Scientist: An aspartate in a loop, between a valine and a glycine, marks this site on UPF0235 protein CMH81_03230 from Nitrospirales. The target sequence is: MGRPLVATSQNSTIVTVRVLPRSSHDKICGVVDGIIRLRVSAPPVDGKANARCITLLSKELGIPVSAVQIMRGERSRVKLLRIQGMSEHEIFTKLE

The starting nanobody is: QVQLQESGGGLVQAGGSLRLSCAASGYGFGARGMGWYRQAPGKEREFVAAIDIFRSTNYADSVKGRFTISRDNAKNTVYLQMNSLKPEDTAVYYCAAKRGSAEGYAYWGQGTQVTVSS

Folding the sequences together gives this model.
């Protein structure tokens, strides 16, 4: 399945992200049963981790950072994020 | 993948109490919204209670004040404490888990029978 060049969806999708223990590099670690797993070079509960999660997802999905918003869990290892302009299927396909 | 197993059902007299447990296996329990549904014979499955990943709860009006949902993320278990039981609570109770954050429930247990006698 090819990556869409233009997002035609007007909807936003809420996804669950689990931030795994800190690593030296920011990395998407896959999707397991609907949970996006990632590592960032900041403690998972730190405000720096939030900014790194947003930047990492923006880059990997090919969307602007303004399309990625943390809805809940700013100080949690598990975060709810809103992704604008992509369906759940499109998101998971790109991150797997 | 995610598998759910209910326990704690049984026969109880009206006014009594039961505590249901739901043990989850598979990845990501602490990142999943959980819920309880019930189905009486010949009726549609109905919502009972839900608890999200931040422990915010929601209940059907028919059980508010009598039932309490809780979770223990260390044990991958969700509970339903049922007090002041009525014959109308008689049903098979199902544990349910969300696949992701916002969409409906994707994983279901096989159910546990609760029977409330007069």
């Amino acid at each position: 399945m090819g990556r869409p060049l233009v997002a035609t969806s007007q909807n936003s999708t809420i996804v669950t992200v689990r931030v795994l223990p800190r690593s030296s590099h920011d990395k998407i670690c896959g999707v397991v049963d609907g949970i996006i797993r990632l590592r960032v070079s900041a403690p998972p509960v730190d405000g720096k981790a939030n900014a790194r999660c947003i930047t990492l997802l923006s880059k990997e999905l090919g969307i602007p950072v303004s399309a990625v918003q943390i809805m809940r869990g700013e100080r949690s290892r598990v975060k709810l994020l809103r992704i604008q302009g992509m369906s759940e299927h499109e998101i998971f396909t790109k991150l797997e | 993948q995610v598998q759910l197993q209910e326990s704690g059902g049984g026969l109880v007299q009206a006014g009594g109490s039961l505590r249901l447990s739901c043990a989850a296996s598979g990845y990501g329990f602490g990142a999943r919204g959980m819920g309880w549904y019930r189905q009486a014979p010949g009726k549609e499955r109905e919502f009972v209670a839900a608890i999200d990943i931040f422990r915010s709860t929601n209940y059907a009006d028919s059980v508010k004040g009598r039932f309490t949902i809780s979770r223990d993320n260390a044990k991958n278990t969700v509970y339903l404490q049922m007090n002041s039981l009525k014959p109308e609570d008689t049903a098979v109770y199902y544990c349910a888990a969300k696949r992701g954050s916002a969409e409906g429930y994707a994983y279901w247990g096989q159910g546990t029978q609760v029977t409330v006698s007069s």

Colleague: That aspartate is the target's Asp33, with numbering sequential along each chain rather than by an antibody scheme. All structures here are models, so every effect on binding is a prediction.

Scientist: Each step edits the template, the best design so far. What about R32H/F54Y? The binder's Arg32 hydrogen-bonds to Asp33's backbone and rests on Ile35, while its Phe54 lies against Arg72, Gly73 and Leu80.

Colleague: The pair is a large predicted loss. No reliable pose emerges, and the two effects cannot be separated.

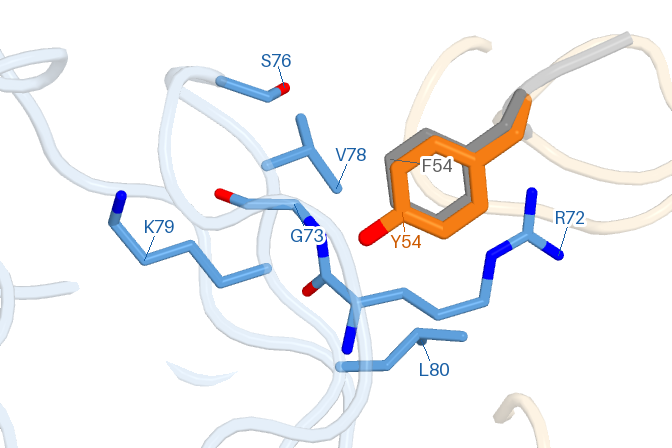
F54Y overlaid on the earlier pose near Arg72, Gly73 and Leu80, with the old side chain gray, the new orange and target residues blue. These views use one predicted model apiece and draw its polar contacts as dashes; the discussion ignores those that don't recur across predictions.

Scientist: And G28Y, in CDR1? Gly28 only grazes the target's Arg18.

Colleague: It scores below the template. Tyr28 lies against Val32, Ile35 and Arg37 and hydrogen-bonds to Arg37, but the binder's Tyr27 gives up most of those same contacts. One ring seems merely to displace another.

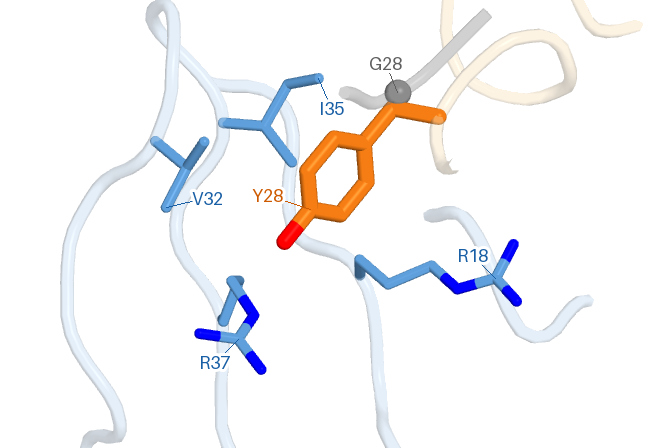
G28Y with the target's Arg18, Val32, Ile35 and Arg37.

Scientist: Then Y27R/G100A? Tyr27 holds that Val32, Ile35 and Arg37 patch, and Gly100 in CDR3 brushes the target's Thr16 and Gly34.

Colleague: It is expected to hurt badly, leaving the pose uncertain. Arginine might be repelled by the target's Arg37, or alanine might crowd the backbone.

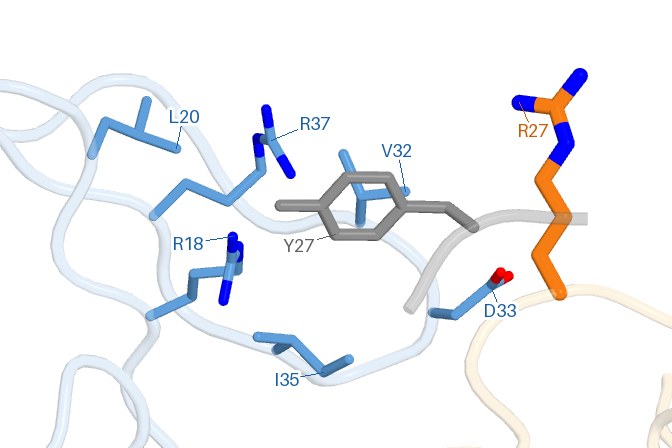
Y27R with the target's Arg18, Val32, Ile35 and Arg37.

Scientist: What does R99G do? The binder's Arg99 lies against Asp33.

Colleague: This edit is computed to be very unfavorable, with no dependable binding mode. Glycine probably removes useful packing and positive charge beside the aspartate, and may loosen CDR3.

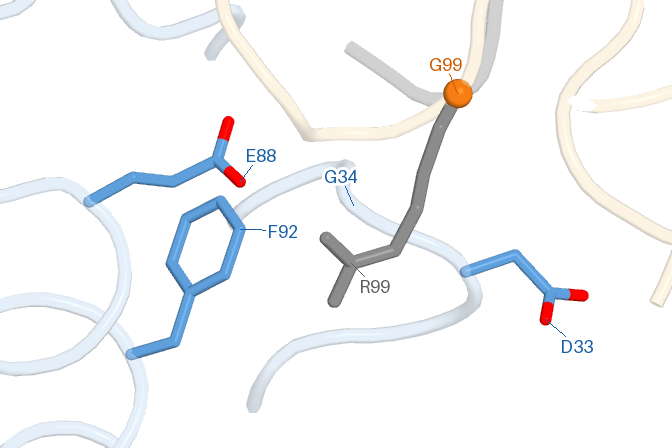
R99G overlaid on the earlier pose near the target's Asp33 and Glu88.

Scientist: How about G30D/Y107G? Gly30 skims the target's Arg18 and Val78, and Tyr107 skims Asp33.

Colleague: That is a predicted gain, and it becomes the template. Asp30 forms a salt bridge with Arg18, while Gly107 has no lasting contact. The binder's Ala102 now meets Glu88 and Phe92 on a target helix, and Glu103's backbone bonds to Glu88. Charge pairing or a resettled CDR3 could be responsible.

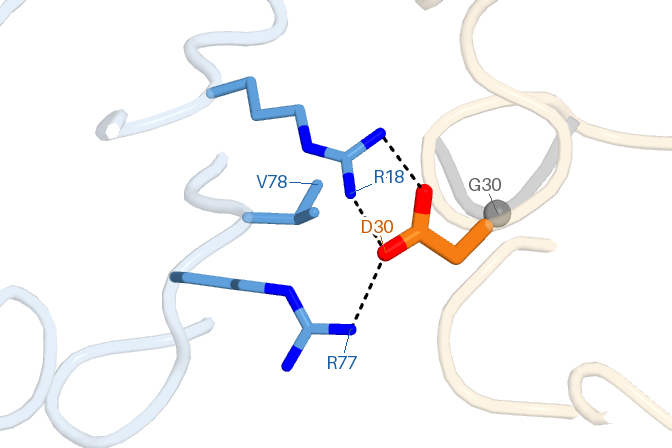
G30D with the target's Arg18, Arg77 and Val78.

Scientist: And S56Q/E103Y? Ser56 in CDR2 hardly reaches the target's Arg72, and Glu103 has that backbone bond to Glu88.

Colleague: Together they are expected to hurt. Gln56 stays marginal and Tyr103 keeps the bond, so the contacts offer no explanation.

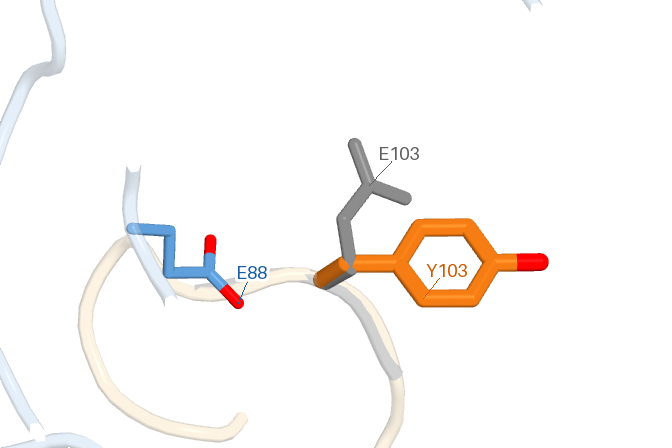
E103Y with the target's Glu88.

Scientist: What about R32Y? Arg32 now has a salt bridge to Asp33, besides its backbone bond and Ile35 contact.

Colleague: It scores above the template and replaces it. Tyr32 hydrogen-bonds to Asp33 and rests on both Asp33 and Ile35, plausibly suiting this partly polar, partly greasy spot. The binder's Gly100 gains a backbone bond to Asp33, its Ala31 meets Arg18, and its Tyr27 shifts from Val32 and Ile35 to bond with Arg18 instead of Arg37.

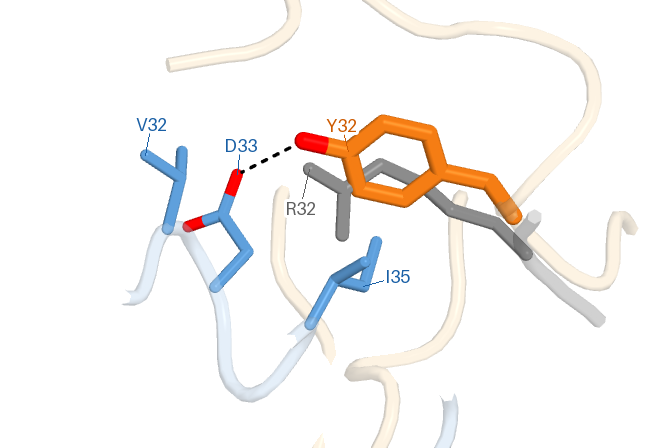
R32Y with the target's Val32, Asp33 and Ile35.

Scientist: Then G100I/A106I? Gly100 bonds backbone to backbone with the target's Thr16 and Asp33, and Ala106 sits against Asp33.

Colleague: A large predicted loss follows, without a trustworthy pose. Either branched side chain could obstruct the close approach those bonds need.

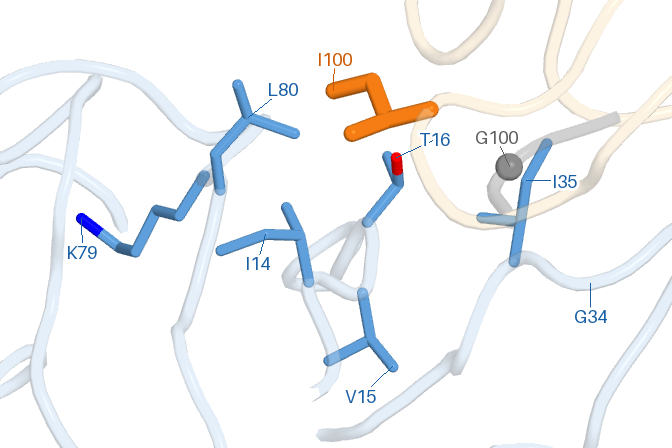
G100I overlaid on the earlier pose near the target's Thr16, Gly34 and Ile35.

Scientist: And G28S, where the glycine still only grazes Arg18?

Colleague: It scores far below the template, and no clear pose remains. So slight a contact cannot explain that. Perhaps CDR1 needs a backbone shape that glycine adopts most easily.

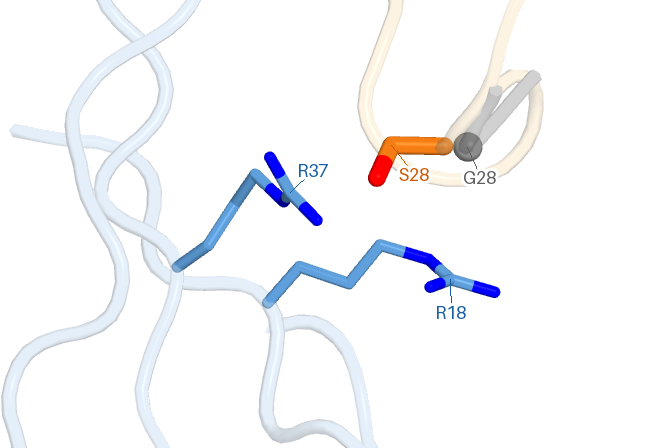
G28S overlaid on the earlier pose near the target's Arg18 and Arg37.

Scientist: What of G100V/A102L? Gly100 has its backbone bonds, and Ala102 now lightly touches the target's Ile14 and Glu88.

Colleague: The pair is computed to be strongly unfavorable, with no settled placement. Added bulk at either position may keep CDR3 from seating.

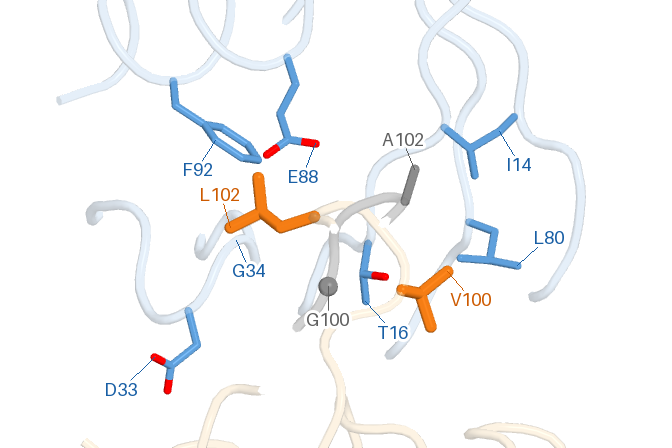
G100V/A102L overlaid on the earlier pose near the target's Ile14, Thr16, Asp33 and Glu88.

Scientist: And Y32G/G100S? Both old residues bond to Asp33, and Tyr32 also covers Ile35.

Colleague: Those edits are expected to hurt greatly, and the pose becomes unreliable. Losing the ring could suffice, so serine's own effect is unknown.

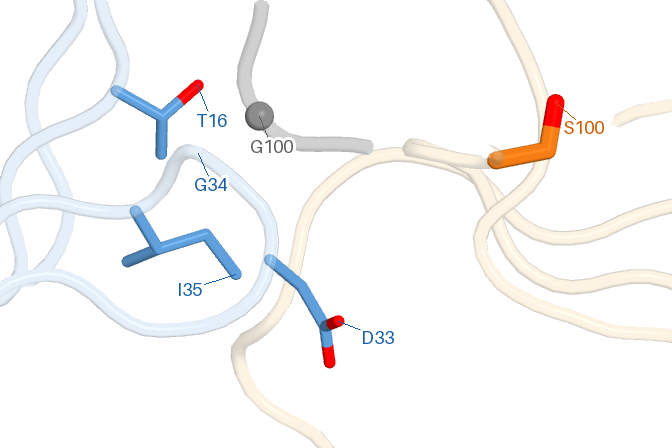
G100S overlaid on the earlier pose near the target's Thr16, Asp33 and Gly34.

Scientist: What about Y32L alone, at that same contact with Asp33 and Ile35?

Colleague: It brings a large predicted loss and no convincing pose. Leucine is hydrophobic but cannot donate a side-chain hydrogen bond. Arginine and tyrosine both reach Asp33 with one, suggesting that length and a donor matter together.

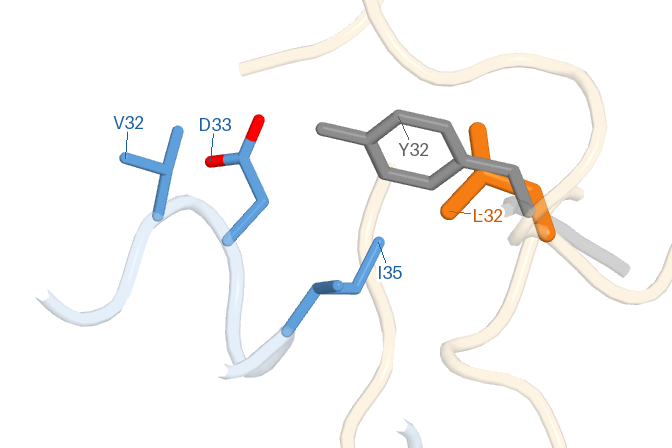
Y32L with the target's Val32, Asp33 and Ile35.

Scientist: And G100D, at the glycine bonded to Thr16 and Asp33?

Colleague: Alone, it scores far below the template, with the binding mode unresolved. Repulsion from Asp33 may contribute, but variants with alanine, isoleucine, valine or serine here also fare badly. Lack of room would fit them all, though those four carry second edits.

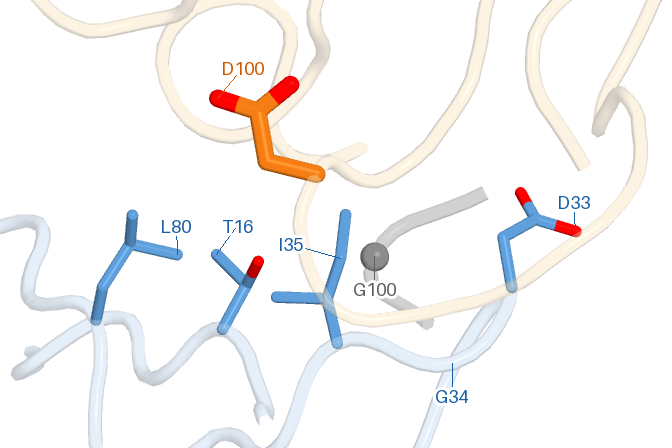
G100D overlaid on the earlier pose near the target's Thr16, Asp33 and Gly34.

Scientist: How does G28D/F54Y fare? Gly28 is just within reach of Arg18, and Phe54 rests on Arg72, Gly73 and Leu80.

Colleague: It is computed to be unfavorable. Asp28 forms salt bridges with Arg18 and Arg37, and Tyr54 keeps the packing while bonding to the backbones of Arg72 and Val78. Yet Tyr27 loses its bond to Arg18. The additions may not repay a disturbed CDR1, although either edit could be the cause.

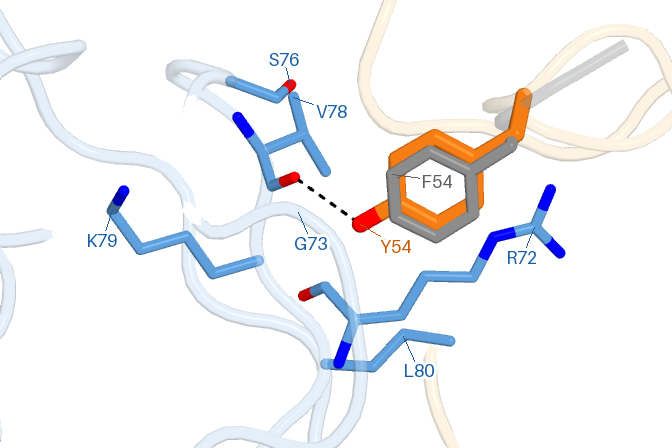
F54Y with the target's Arg72, Gly73, Val78 and Leu80.

Scientist: Then Y27F/S101K? Tyr27 bonds to the target's Arg18 and touches Leu20. Ser101 bonds to Glu88 and lies against it and Phe92.

Colleague: The result is a predicted loss. Phe27, lacking the hydroxyl, keeps no stable contact, and Lys101 only brushes Gly34 and Glu88 despite its complementary charge. Both positions lose contacts, so either may account for it.

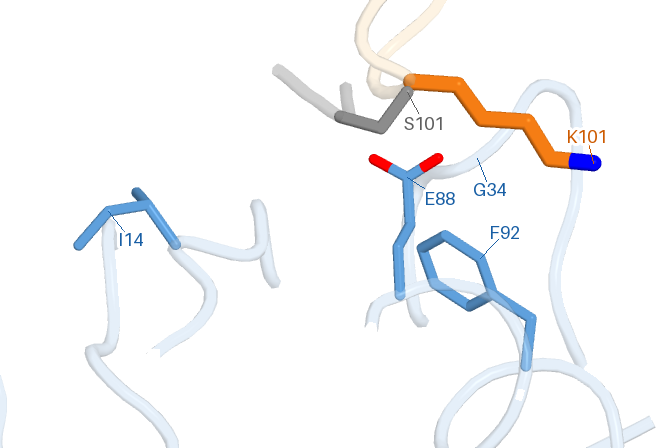
S101K with the target's Ile14, Gly34, Glu88 and Phe92.

Scientist: And S101D, replacing that same serine at Glu88 and Phe92?

Colleague: It is expected to hurt severely, and no credible pose is found. A carboxylate probably sits poorly between an acid and a hydrophobic ring.

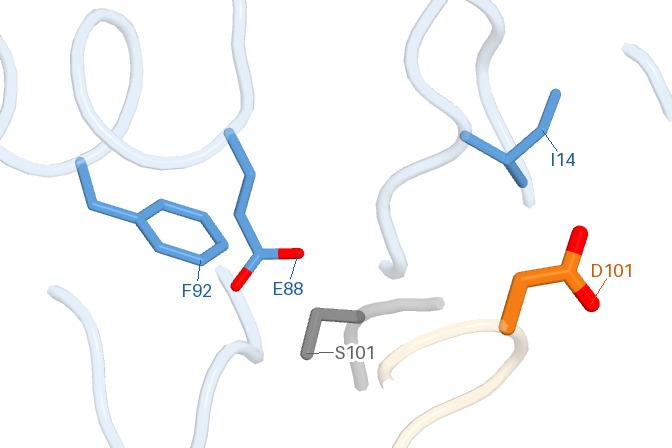
S101D overlaid on the earlier pose near the target's Ile14, Glu88 and Phe92.

Scientist: What about I53V/S101A? Ile53 rests on the target's Val78 and Leu80, and Ser101 still meets Glu88 and Phe92.

Colleague: This pair is computed to be favorable and is carried forward. Val53 retains only Val78. Ala101 lies against the target's Ile14 and Val15, with its backbone bonded to Thr16, and the backbone of the binder's framework Val2 bonds to Asp33. A small, uncharged residue may let CDR3 settle along that strand, but neither edit is isolated.

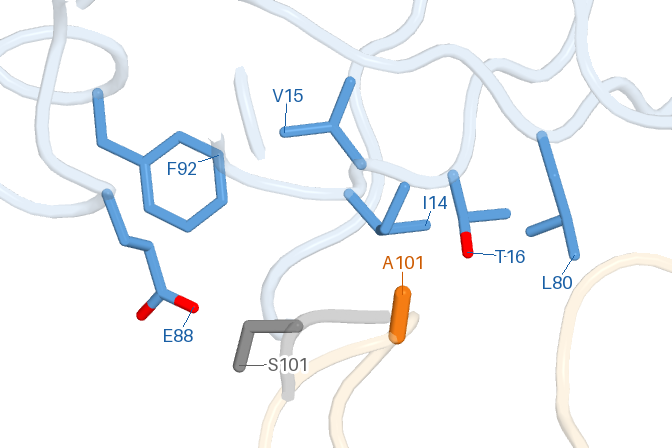
S101A with the target's Ile14, Val15, Thr16 and Glu88.

Scientist: Which design is best overall?

Colleague: The one carrying G30D/R32Y/I53V/S101A/Y107G. It scores far above the start, with a confidently modeled interface. Its sequence is: QVQLQESGGGLVQAGGSLRLSCAASGYGFDAYGMGWYRQAPGKEREFVAAIDVFRSTNYADSVKGRFTISRDNAKNTVYLQMNSLKPEDTAVYYCAAKRGAAEGYAGWGQGTQVTVSS

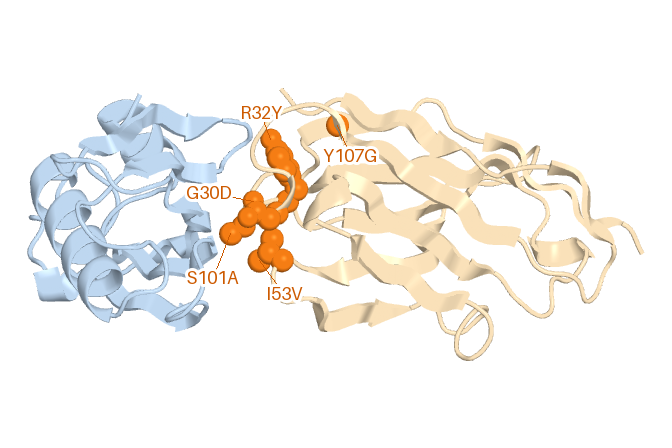
The final complex, target pale blue and binder pale orange, with side chains that differ from the start as orange spheres.

Scientist: So what does this target want from a binder?

Colleague: The predictions favor surrounding its Asp33 with the binder's Tyr32, Arg99, Ala106 and the backbone of Gly100. Position 32 appears to need a long hydrogen-bond donor that also covers Ile35, and Arg99 additionally pairs with Glu88. Position 100 does best as glycine, and 101 as something small and uncharged.

On the basic side, they favor the binder's Asp30 pairing with Arg18 and Arg77, Tyr27 bonding to Arg18, and Asp52 pairing with Arg72. Hydrophobic contact comes from Ala31 and Val53 at the target's Val78, and Phe54 at Leu80.

They disfavor replacing the binder's Gly28 or Gly100, stripping Arg99, and putting leucine at 32 or aspartate at 101. Extra contacts that displace existing ones bring no predicted gain here.